A Nanobody on the Helical Face of a FadR Family Regulator

The surface that this binder covers is mostly greasy, with a few polar and charged groups set into it. It is built from helices near the start of the target chain, the loops beside them, and two later helices that border the site. The target is a FadR family transcriptional regulator from Eubacteriales, and the sequence shown may be only one domain of it. The binder is a nanobody, which meets its target through three loops, CDR1, CDR2 and CDR3. All structures here are models, and every gain, loss or lack of change in binding is a computed estimate, not a measurement.

Target sequence: MEKRLSERIATEILEMITLKHQFSPGDKLPNENDFCMALGVSRTTLRAAIQSLVDQNILEVKRGLGTFVSEQMGNRTLNLLTGISYSEMRIKDLYEVRLIIEPYSAYYAVQRASNEEIQKIKEYERIIEEKLELGEDCVEVNRLFHNAIAAATHNALISNLISTISGEIVGKFQDFGVEQKVHKHTVSDHRMLMEYFQDGDADGARMAMQLHILHSINDYGKIDE

Starting nanobody sequence: DVQLVESGGGSVQAGGSLRLSCAASGKISSISSLGWFRQAPGKEREGVAAGRLGKDRTYYADSVKGRFTVSLDNAENTVYLQMNSLKPEDTALYYCAAPELVIGSYGGTEVKYYWGQGTQVTVSS

Backbone model:
């Protein structure tokens, strides 16, 4: 069946939130007239698209204030893009996608990263090491580390996909009460990866990242089983 | 950093037709649509019609539906407004407009417009 125009517009708005990062949770949408002009659609079509997203709890109407991106949007992004519910996503499947994508993300990041981006990635690596030394959970800073590498590819599709998948993994860690405190290989993996970044060795970075993701699968890939 | 150049305005008797054109140049990748606003004396500027760049999608204000047709030449980045069955109420300064979605000062996305110089349309009874 062909999608109705309002469904296509709803998808386009959702992409502005999830893929283009033009809206973040809590942001206000443009007024109706401006949005119609920008999207090239009738008010009726726009209202139907917005209502569809409100019904899905992606958008929220605040009476007298306007329409806003739901604060809870972060937990639902991958479900809405794939048609796969959060409860159907297994952590091992999320890690498999990481294994496919992140090694070549590191490859391109080495080729494209600015010195400032490399220094940001190194700072997250240092923070991860400090947390692991103190026995502290490093889940969030580990996510920032991998997201910074993805951003350094200067490919927004890679960056957004990796950010979305890592967010789902963090959600799974929270649901199962798991902390990321295991560091059998993490420090050595990260140090090896950073050496390849410093040397400009894209193939080395790809292989180091692949090995790191395999180690992470061994440590965390079955926590929901 | 988008420039818009309008042409085609003028005077016409009620029931007549006019065709406006607007050529866009500069950073076209930053804008989503090309369209038209109008402002009659003593009234607020109002959106008239728009076409989504690269798509077969249009918006029309209720006051002009069925009488005005917007079309795009995507190869030339030019928007046209065919105005038929003109009424004295259509008399206004017509502006070409190009919306850009930008991050606002308060963290939300806003629509910023690039404007043409305006072209006068006068419909006499």
């Amino acid at each position: 069946m062909e999608k109705r125009l309002s469904e296509r517009i709803a998808t386009e708005i959702l992409e502005m939130i999830t893929l283009k990062h033009q809206f973040s949770p809590g942001d206000k949408l443009p007024n109706e007239n401006d949005f119609c002009m920008a999207l090239g659609v009738s008010r009726t079509t726009l209202r139907a698209a917005i209502q569809s997203l409100v019904d899905q709890n992606i958008l929220e109407v605040k009476r007298g204030l306007g329409t806003f991106v739901s604060e809870q949007m972060g937990n639902r992004t991958l479900n809405l893009l794939t048609g796969i519910s959060y409860s159907e996503m297994r952590i091992k499947d999320l890690y498999e996608v990481r294994l496919i994508i992140e090694p070549y993300s590191a490859y391109y990041a080495v080729q494209r990263a600015s010195n400032e981006e490399i220094q940001k990635i190194k700072e997250y690596e240092r923070i991860i090491e400090e947390k692991l030394e103190l026995g502290e959970d490093c889940v969030e800073v580990n996510r920032l580390f991998h997201n910074a590498i993805a951003a350094a590819t200067h490919n927004a599709l890679i960056s957004n996909l990796i950010s979305t998948i890592s967010g789902e993994i963090v959600g799974k860690f929270q649901d199962f009460g798991v902390e990321q405190k295991v560091h059998k290989h993490t420090v050595s993996d990260h140090r090896m990866l950073m050496e390849y970044f410093q040397d400009g060795d894209a193939d080395g970075a790809r292989m180091a990242m692949q090995l790191h993701i395999l180690h992470s699968i061994n440590d965390y890939g079955k926590i929901d089983e | 950093d988008v420039q818009l150049v309008e042409s085609g305005g003028g005077s016409v008797q009620a029931g007549g037709s006019l065709r406006l054109s607007c050529a866009a140049s500069g950073k076209i990748s930053s804008i989503s649509s090309l369209g038209w606003f109008r402002q009659a004396p003593g009234k607020e500027r109002e959106g008239v019609a728009a076409g989504r760049l690269g798509k077969d999608r249009t918006y029309y204000a209720d006051s002009v539906k069925g009488r005005f047709t917007v079309s795009l030449d995507n190869a030339e980045n030019t928007v046209y407004l065919q105005m038929n069955s003109l009424k004295p109420e259509d008399t206004a300064l017509y502006y070409c407009a190009a919306p850009e979605l930008v991050i606002g000062s308060y963290g939300g996305t806003e629509v910023k417009y690039y404007w043409g110089q305006g072209t006068q349309v006068t419909v006499s009874s």

Residues are numbered sequentially along each chain, not by an antibody scheme. In the starting model, the binder's CDR1 serines, Ser32 and Ser33, hydrogen-bond through their side chains to the target's backbone at Met37 and Ala38. In CDR2, Arg52 and Arg57 form salt bridges with the target's Glu12, while Tyr59 lies against Cys36, Met37, Gly40 and Val41. In CDR3, Pro99 touches Ala38, Leu101 touches Met16, and Tyr113 hydrogen-bonds to Asp34. This design is the first incumbent, and each mutant below is compared with the incumbent of its moment.

As long as S33D and L101Y are included, the mutant is predicted to underperform the incumbent by a wide margin. Ser33 in CDR1 had bonded to the backbone of the target's Met37 and Ala38, and Leu101 in CDR3 had rested on Met16. Neither replacement settles into a position the model can be trusted on. A likely reason is that a larger, charged aspartate suits the serine's small site poorly, but the two mutations are not separated. The incumbent stays.

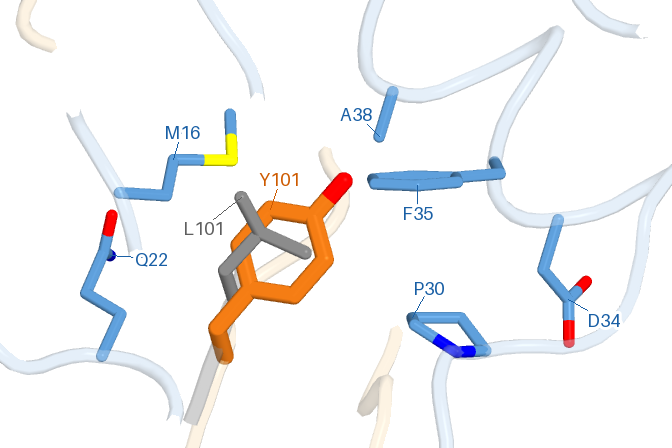
Close-up of L101Y, with the old side chain gray, the new one orange and the target's Met16, Gln22, Pro30, Asp34, Phe35 and Ala38 in blue. These views use one predicted model apiece and draw its polar contacts as dashes; the discussion ignores those that don't recur across predictions.

For the G108I mutant, the interface with the target is predicted to bind worse. Gly108 sits in CDR3 and makes only marginal contact with the target's Asp27. Isoleucine reaches a different neighbor, packing on Ala148 in one of the later helices. That is a sensible greasy pairing, so the contacts do not explain the loss. The incumbent stays.

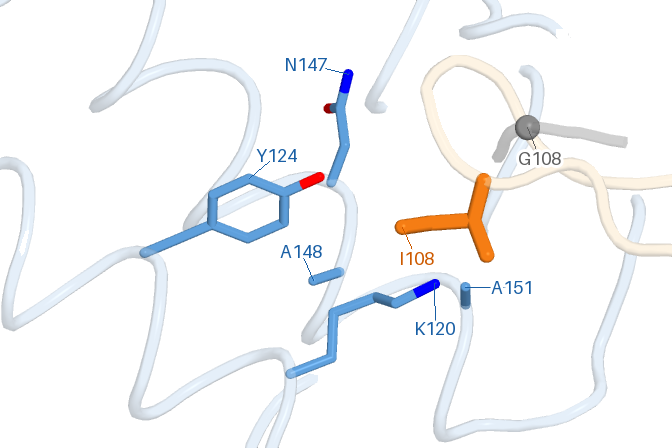
Close-up of G108I, with the target's Lys120, Tyr124, Asn147, Ala148 and Ala151.

Let's talk about P99I, Y106S and T109G, three mutations in CDR3. Together they are predicted to help binding to the target. Ile99 touches Met37 as well as Ala38, where proline touched only Ala38. Position 106 has no steady contact before or after. Thr109 had bonded to the backbone of Gln22 and packed on Phe23; Gly109 instead pairs backbone to backbone with Lys28. The broader greasy contact at 99 may contribute, but no single mutation can be credited. All three are carried forward in the new incumbent.

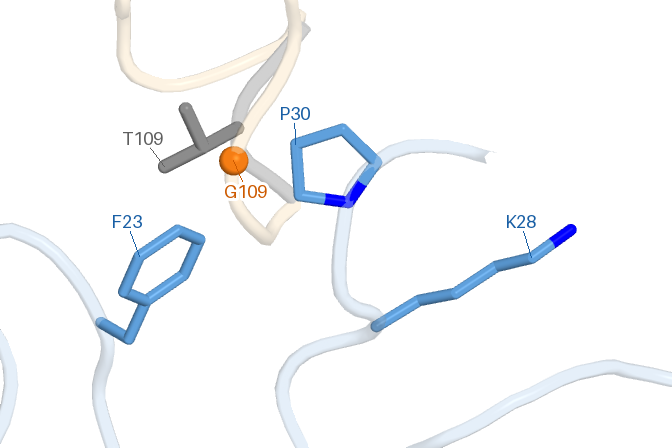
Close-up of T109G, with the target's Phe23, Lys28 and Pro30.

As long as Y59N is included, the mutant is predicted to underperform the incumbent. Tyr59, in CDR2, spreads over the target's Cys36, Met37, Gly40 and Val41. Asparagine keeps only Gly40 and Val41. This mutation is tested alone, so the loss belongs to it, and the probable cause is that a small polar side chain cannot replace the broad aromatic ring. The incumbent stays.

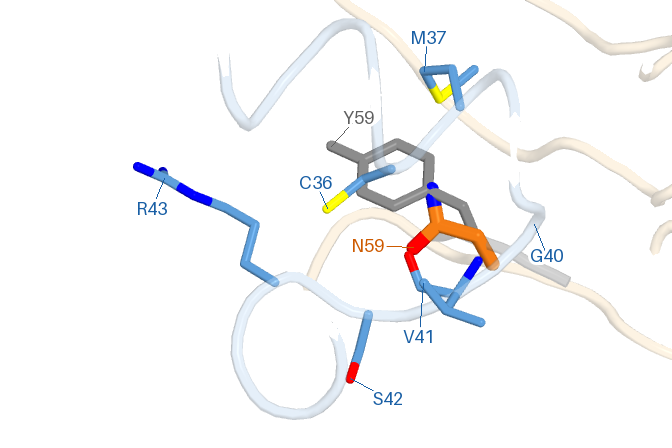
Close-up of Y59N, with the target's Cys36, Met37, Gly40, Val41, Ser42 and Arg43.

For the mutant with I99P and Y113F, the interface with the target is predicted to bind far worse. Both positions are in CDR3. Returning 99 to proline gives up the contact with Met37 and keeps the one with Ala38. Phe113 still packs on Asp34 and adds Met37, but phenylalanine has no hydroxyl, so tyrosine's hydrogen bond to Asp34 is gone. That lost bond may matter, though the pair cannot be divided into separate costs. The incumbent stays.

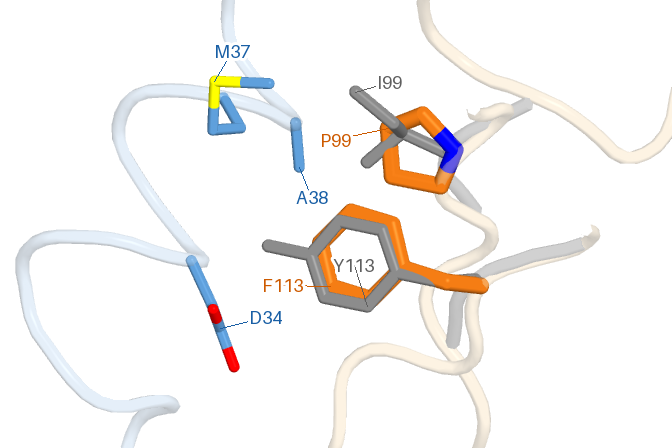
Close-up of Y113F and I99P, with the target's Asp34, Met37 and Ala38.

Let's talk about S33I, Y59V and S106V, one mutation in each of CDR1, CDR2 and CDR3. Together they are predicted to hurt binding to the target badly. Ser33 had been bonded to the backbone of Met37 and Ala38, Tyr59 had covered its four target residues, and Ser106 had touched nothing steadily. None of the three new side chains is placed with confidence. Isoleucine cannot make the serine's hydrogen bonds and valine lacks the tyrosine's ring, which may account for much of the drop. The incumbent stays.

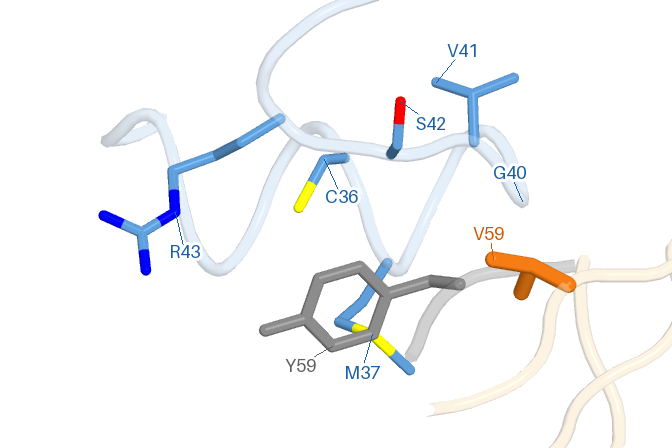
Close-up of Y59V, with the target's Cys36, Met37, Gly40, Val41, Ser42 and Arg43.

As long as S33L and R57V are included, the mutant is predicted to fall far behind the incumbent. In CDR1, leucine replaces the serine that bonds to the backbone of Met37 and Ala38. In CDR2, valine replaces Arg57, which packs on Ile9 and Val41, pairs with Glu12 and bonds to the backbone of Leu39. Neither new residue has a reliable modelled position. Both mutations remove polar groups that had partners on the target, a plausible shared cause. The incumbent stays.

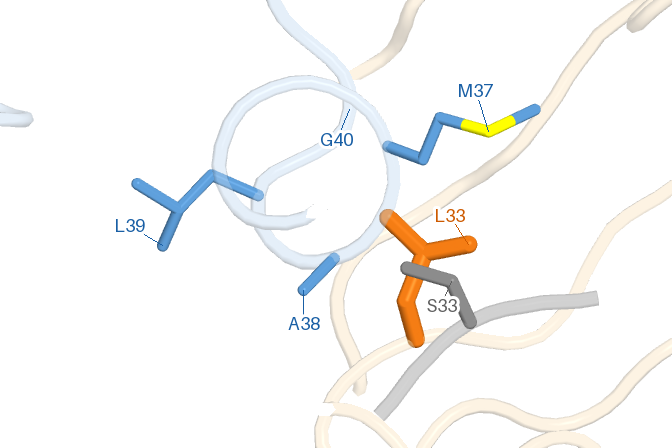
Close-up of S33L, with the target's Met37, Ala38, Leu39 and Gly40.

For the mutant with R57Y and G108I, the interface with the target is predicted to bind better. In CDR2, Tyr57 gives up the arginine's salt bridge but hydrogen-bonds to Glu12 and packs on Leu5, Ile9, Glu12, Gly40 and Val41. Nearby, the binder's Lys55 now forms a salt bridge with Glu12, and Arg52 bonds to the backbone of Leu39. In CDR3, Ile108 only grazes Lys28, while Gly108's backbone bond to Asp27 is lost. The tyrosine's wider packing is a likely source of the gain, but the two mutations arrive together. Both are carried forward.

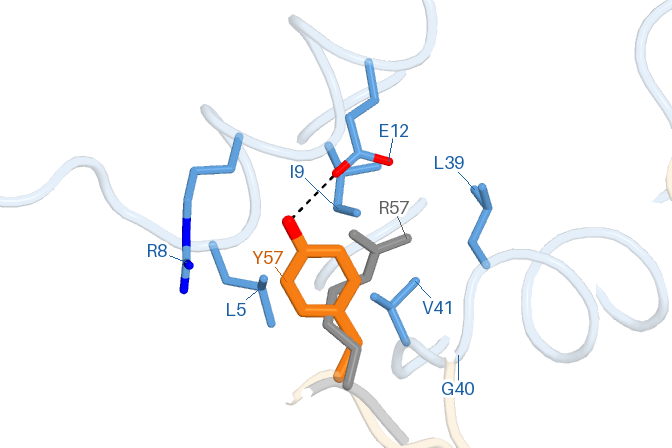
Close-up of R57Y, with the target's Leu5, Arg8, Ile9, Glu12, Leu39, Gly40 and Val41.

Let's talk about S33A, L101H and I103L. Together they are predicted to hurt binding to the target. Ala33, in CDR1, packs on Ala38 but cannot make the serine's side-chain bond to Met37's backbone. In CDR3, Leu101 had rested on Met16, Phe23, Pro30 and Phe35, and Ile103 on Phe23; His101 and Leu103 only skim Gln22. Their neighbor Val102 moves in on Gln22, Phe23 and Pro30, without making up the predicted difference. Putting a polar histidine in a greasy pocket is a probable part of the problem. The incumbent stays.

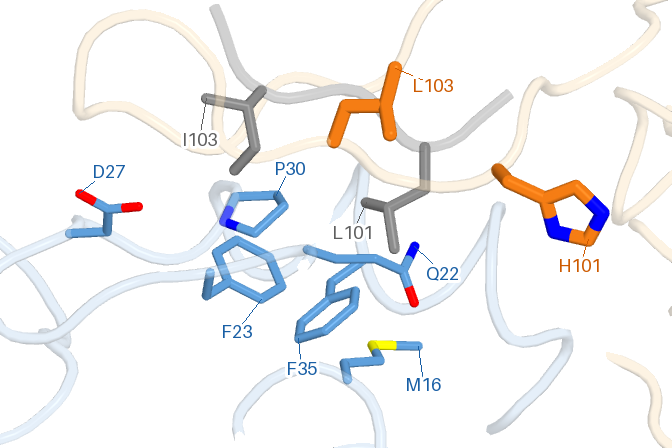
Close-up of L101H and I103L, with the target's Met16, Gln22, Phe23, Asp27, Pro30 and Phe35.

As long as S32R is included, the mutant is predicted to track the incumbent closely. Ser32, in CDR1, bonds to the backbone of Ala38; the longer arginine bonds to Gln22 instead. Ser33 gains packing on Ala38, while Lys55 and Tyr57 lose their contacts with Glu12. One plausible reading is that the gains and losses roughly cancel. With no predicted advantage, the mutation is not carried forward.

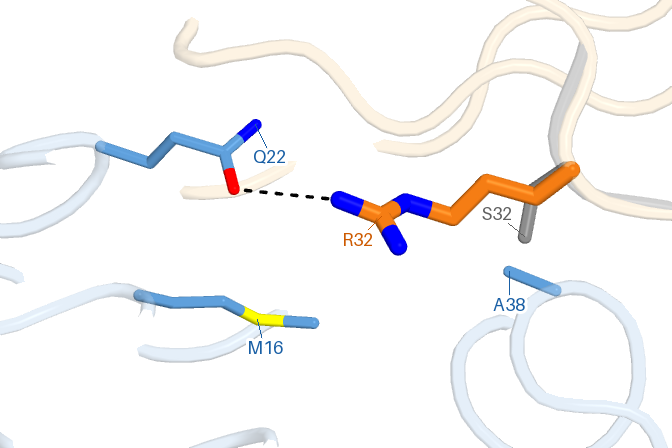
Close-up of S32R, with the target's Met16, Gln22 and Ala38.

For the mutant with S32G, L101E and V111A, the interface with the target is predicted to bind far worse. Gly32 has no side chain to bond with and no steady contact. In CDR3, Glu101 leaves the greasy group of Met16, Phe23, Pro30 and Phe35 for a glancing touch on Gln22, while Ala111 still packs on Asp34 as valine did. Placing a charge where leucine had greasy neighbors is the likeliest fault, though the three mutations are not tested apart here. The incumbent stays.

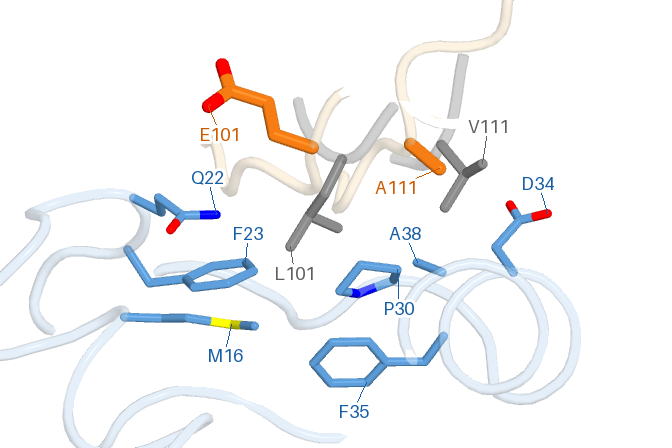
Close-up of L101E and V111A, with the target's Met16, Gln22, Phe23, Pro30, Asp34, Phe35 and Ala38.

Let's talk about Y57R, Y59F and G109A. Together they are predicted to hurt binding to the target severely. Arg57 regains its salt bridge with Glu12, but Arg52 and Lys55 lose theirs. Phe59 keeps all four of tyrosine's packing partners, and Ala109 keeps the backbone pairing with Lys28 while adding Phe23 and Pro30. Several positive side chains competing for one glutamate may be part of the trouble, but the contacts do not fully explain so large a drop. The incumbent stays.

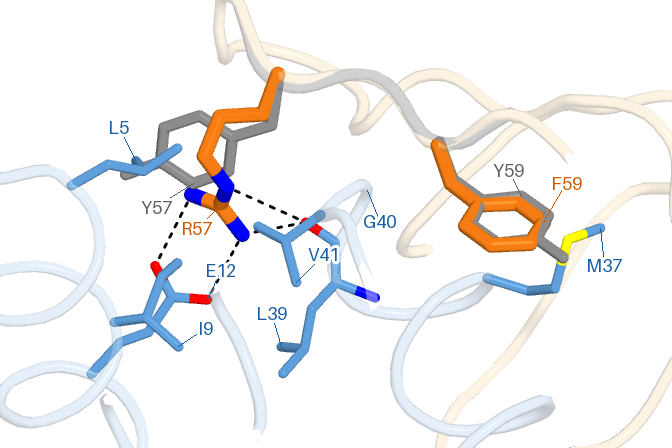
Close-up of Y57R and Y59F, with the target's Leu5, Ile9, Glu12, Met37, Leu39, Gly40 and Val41.

As long as V102P is included, the mutant is predicted to outbind the incumbent. Val102, in CDR3, had no steady contact with the target. Pro102 packs on Phe23 and hydrogen-bonds through its backbone to Gln22. Around it, Ser105 gains a bond to Ser24 and Leu101 gains Ala38, while Leu101 and Ile103 both let go of Phe23. The mutation is tested alone, so the predicted gain is its own, probably because an idle position now contributes contacts. It is carried forward.

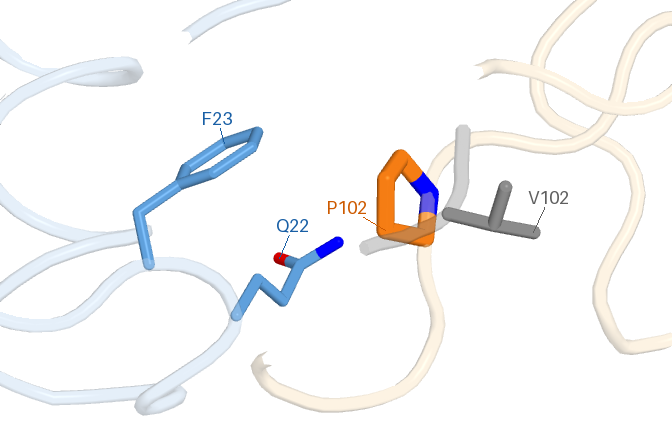
Close-up of V102P, with the target's Gln22 and Phe23.

For the L101M mutant, the interface with the target is predicted to bind no differently. Methionine packs on Met16, Phe35 and Ala38 just as leucine does, and the one listed loss is Ser105's bond to Ser24. The two side chains are both greasy and similar in size, which fits the near tie. The incumbent stays.

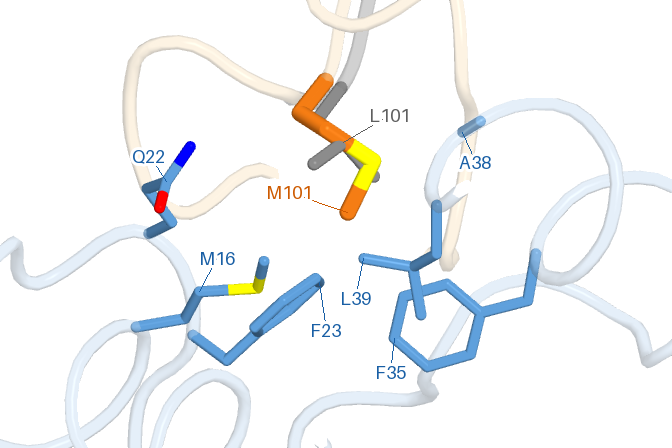
Close-up of L101M, with the target's Met16, Gln22, Phe23, Phe35, Ala38 and Leu39.

The overall best is therefore the mutant that introduced V102P. It carries R57Y, P99I, V102P, Y106S, G108I and T109G, and is predicted to bind far better than the starting design.

Best design sequence: DVQLVESGGGSVQAGGSLRLSCAASGKISSISSLGWFRQAPGKEREGVAAGRLGKDYTYYADSVKGRFTVSLDNAENTVYLQMNSLKPEDTALYYCAAIELPIGSSGIGEVKYYWGQGTQVTVSS

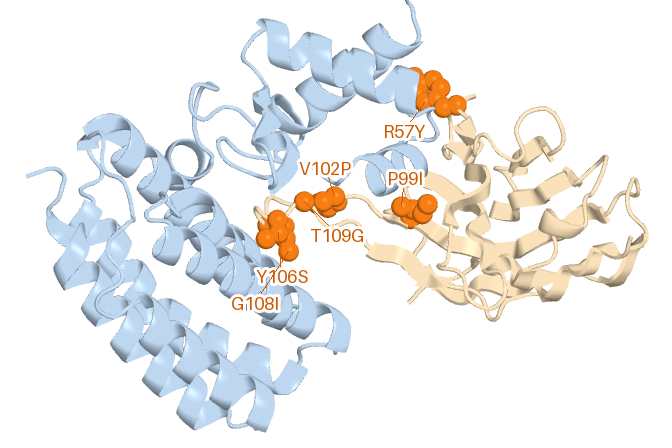
The whole final complex, with the target pale blue, the binder pale orange and the side chains that differ from the start shown as orange spheres.

What does this target want from a binder? In CDR1, the predictions favor a small serine at 33, bonded to the backbone of Met37 and Ala38: aspartate, isoleucine, leucine and alanine all appear in weaker mutants, though always alongside other mutations. Position 32 is more tolerant, since arginine alone changes little.

In CDR2, they favor a broad aromatic ring at 59, where asparagine alone is costly. Tyrosine at 57 looks better than arginine or valine, though never tested alone, and it leaves Glu12 to pair with Arg52 and Lys55.

In CDR3, position 101 should stay greasy and flexible: leucine and methionine are equivalent, while mutants with tyrosine, histidine or glutamate there fare worse in combination. Proline at 102 has the clearest support. Isoleucine at 99 and tyrosine at 113 are favored more tentatively, as is glycine at 109. Isoleucine at 108 depends on its setting: it is predicted to hurt alone in the starting design, yet belongs to a later improved pair, and in the best model it packs on Leu144, Asn147 and Ala148. Above all, the predictions advise against putting charge or strong polarity into the greasy pocket, or giving up the small polar contacts at its edge.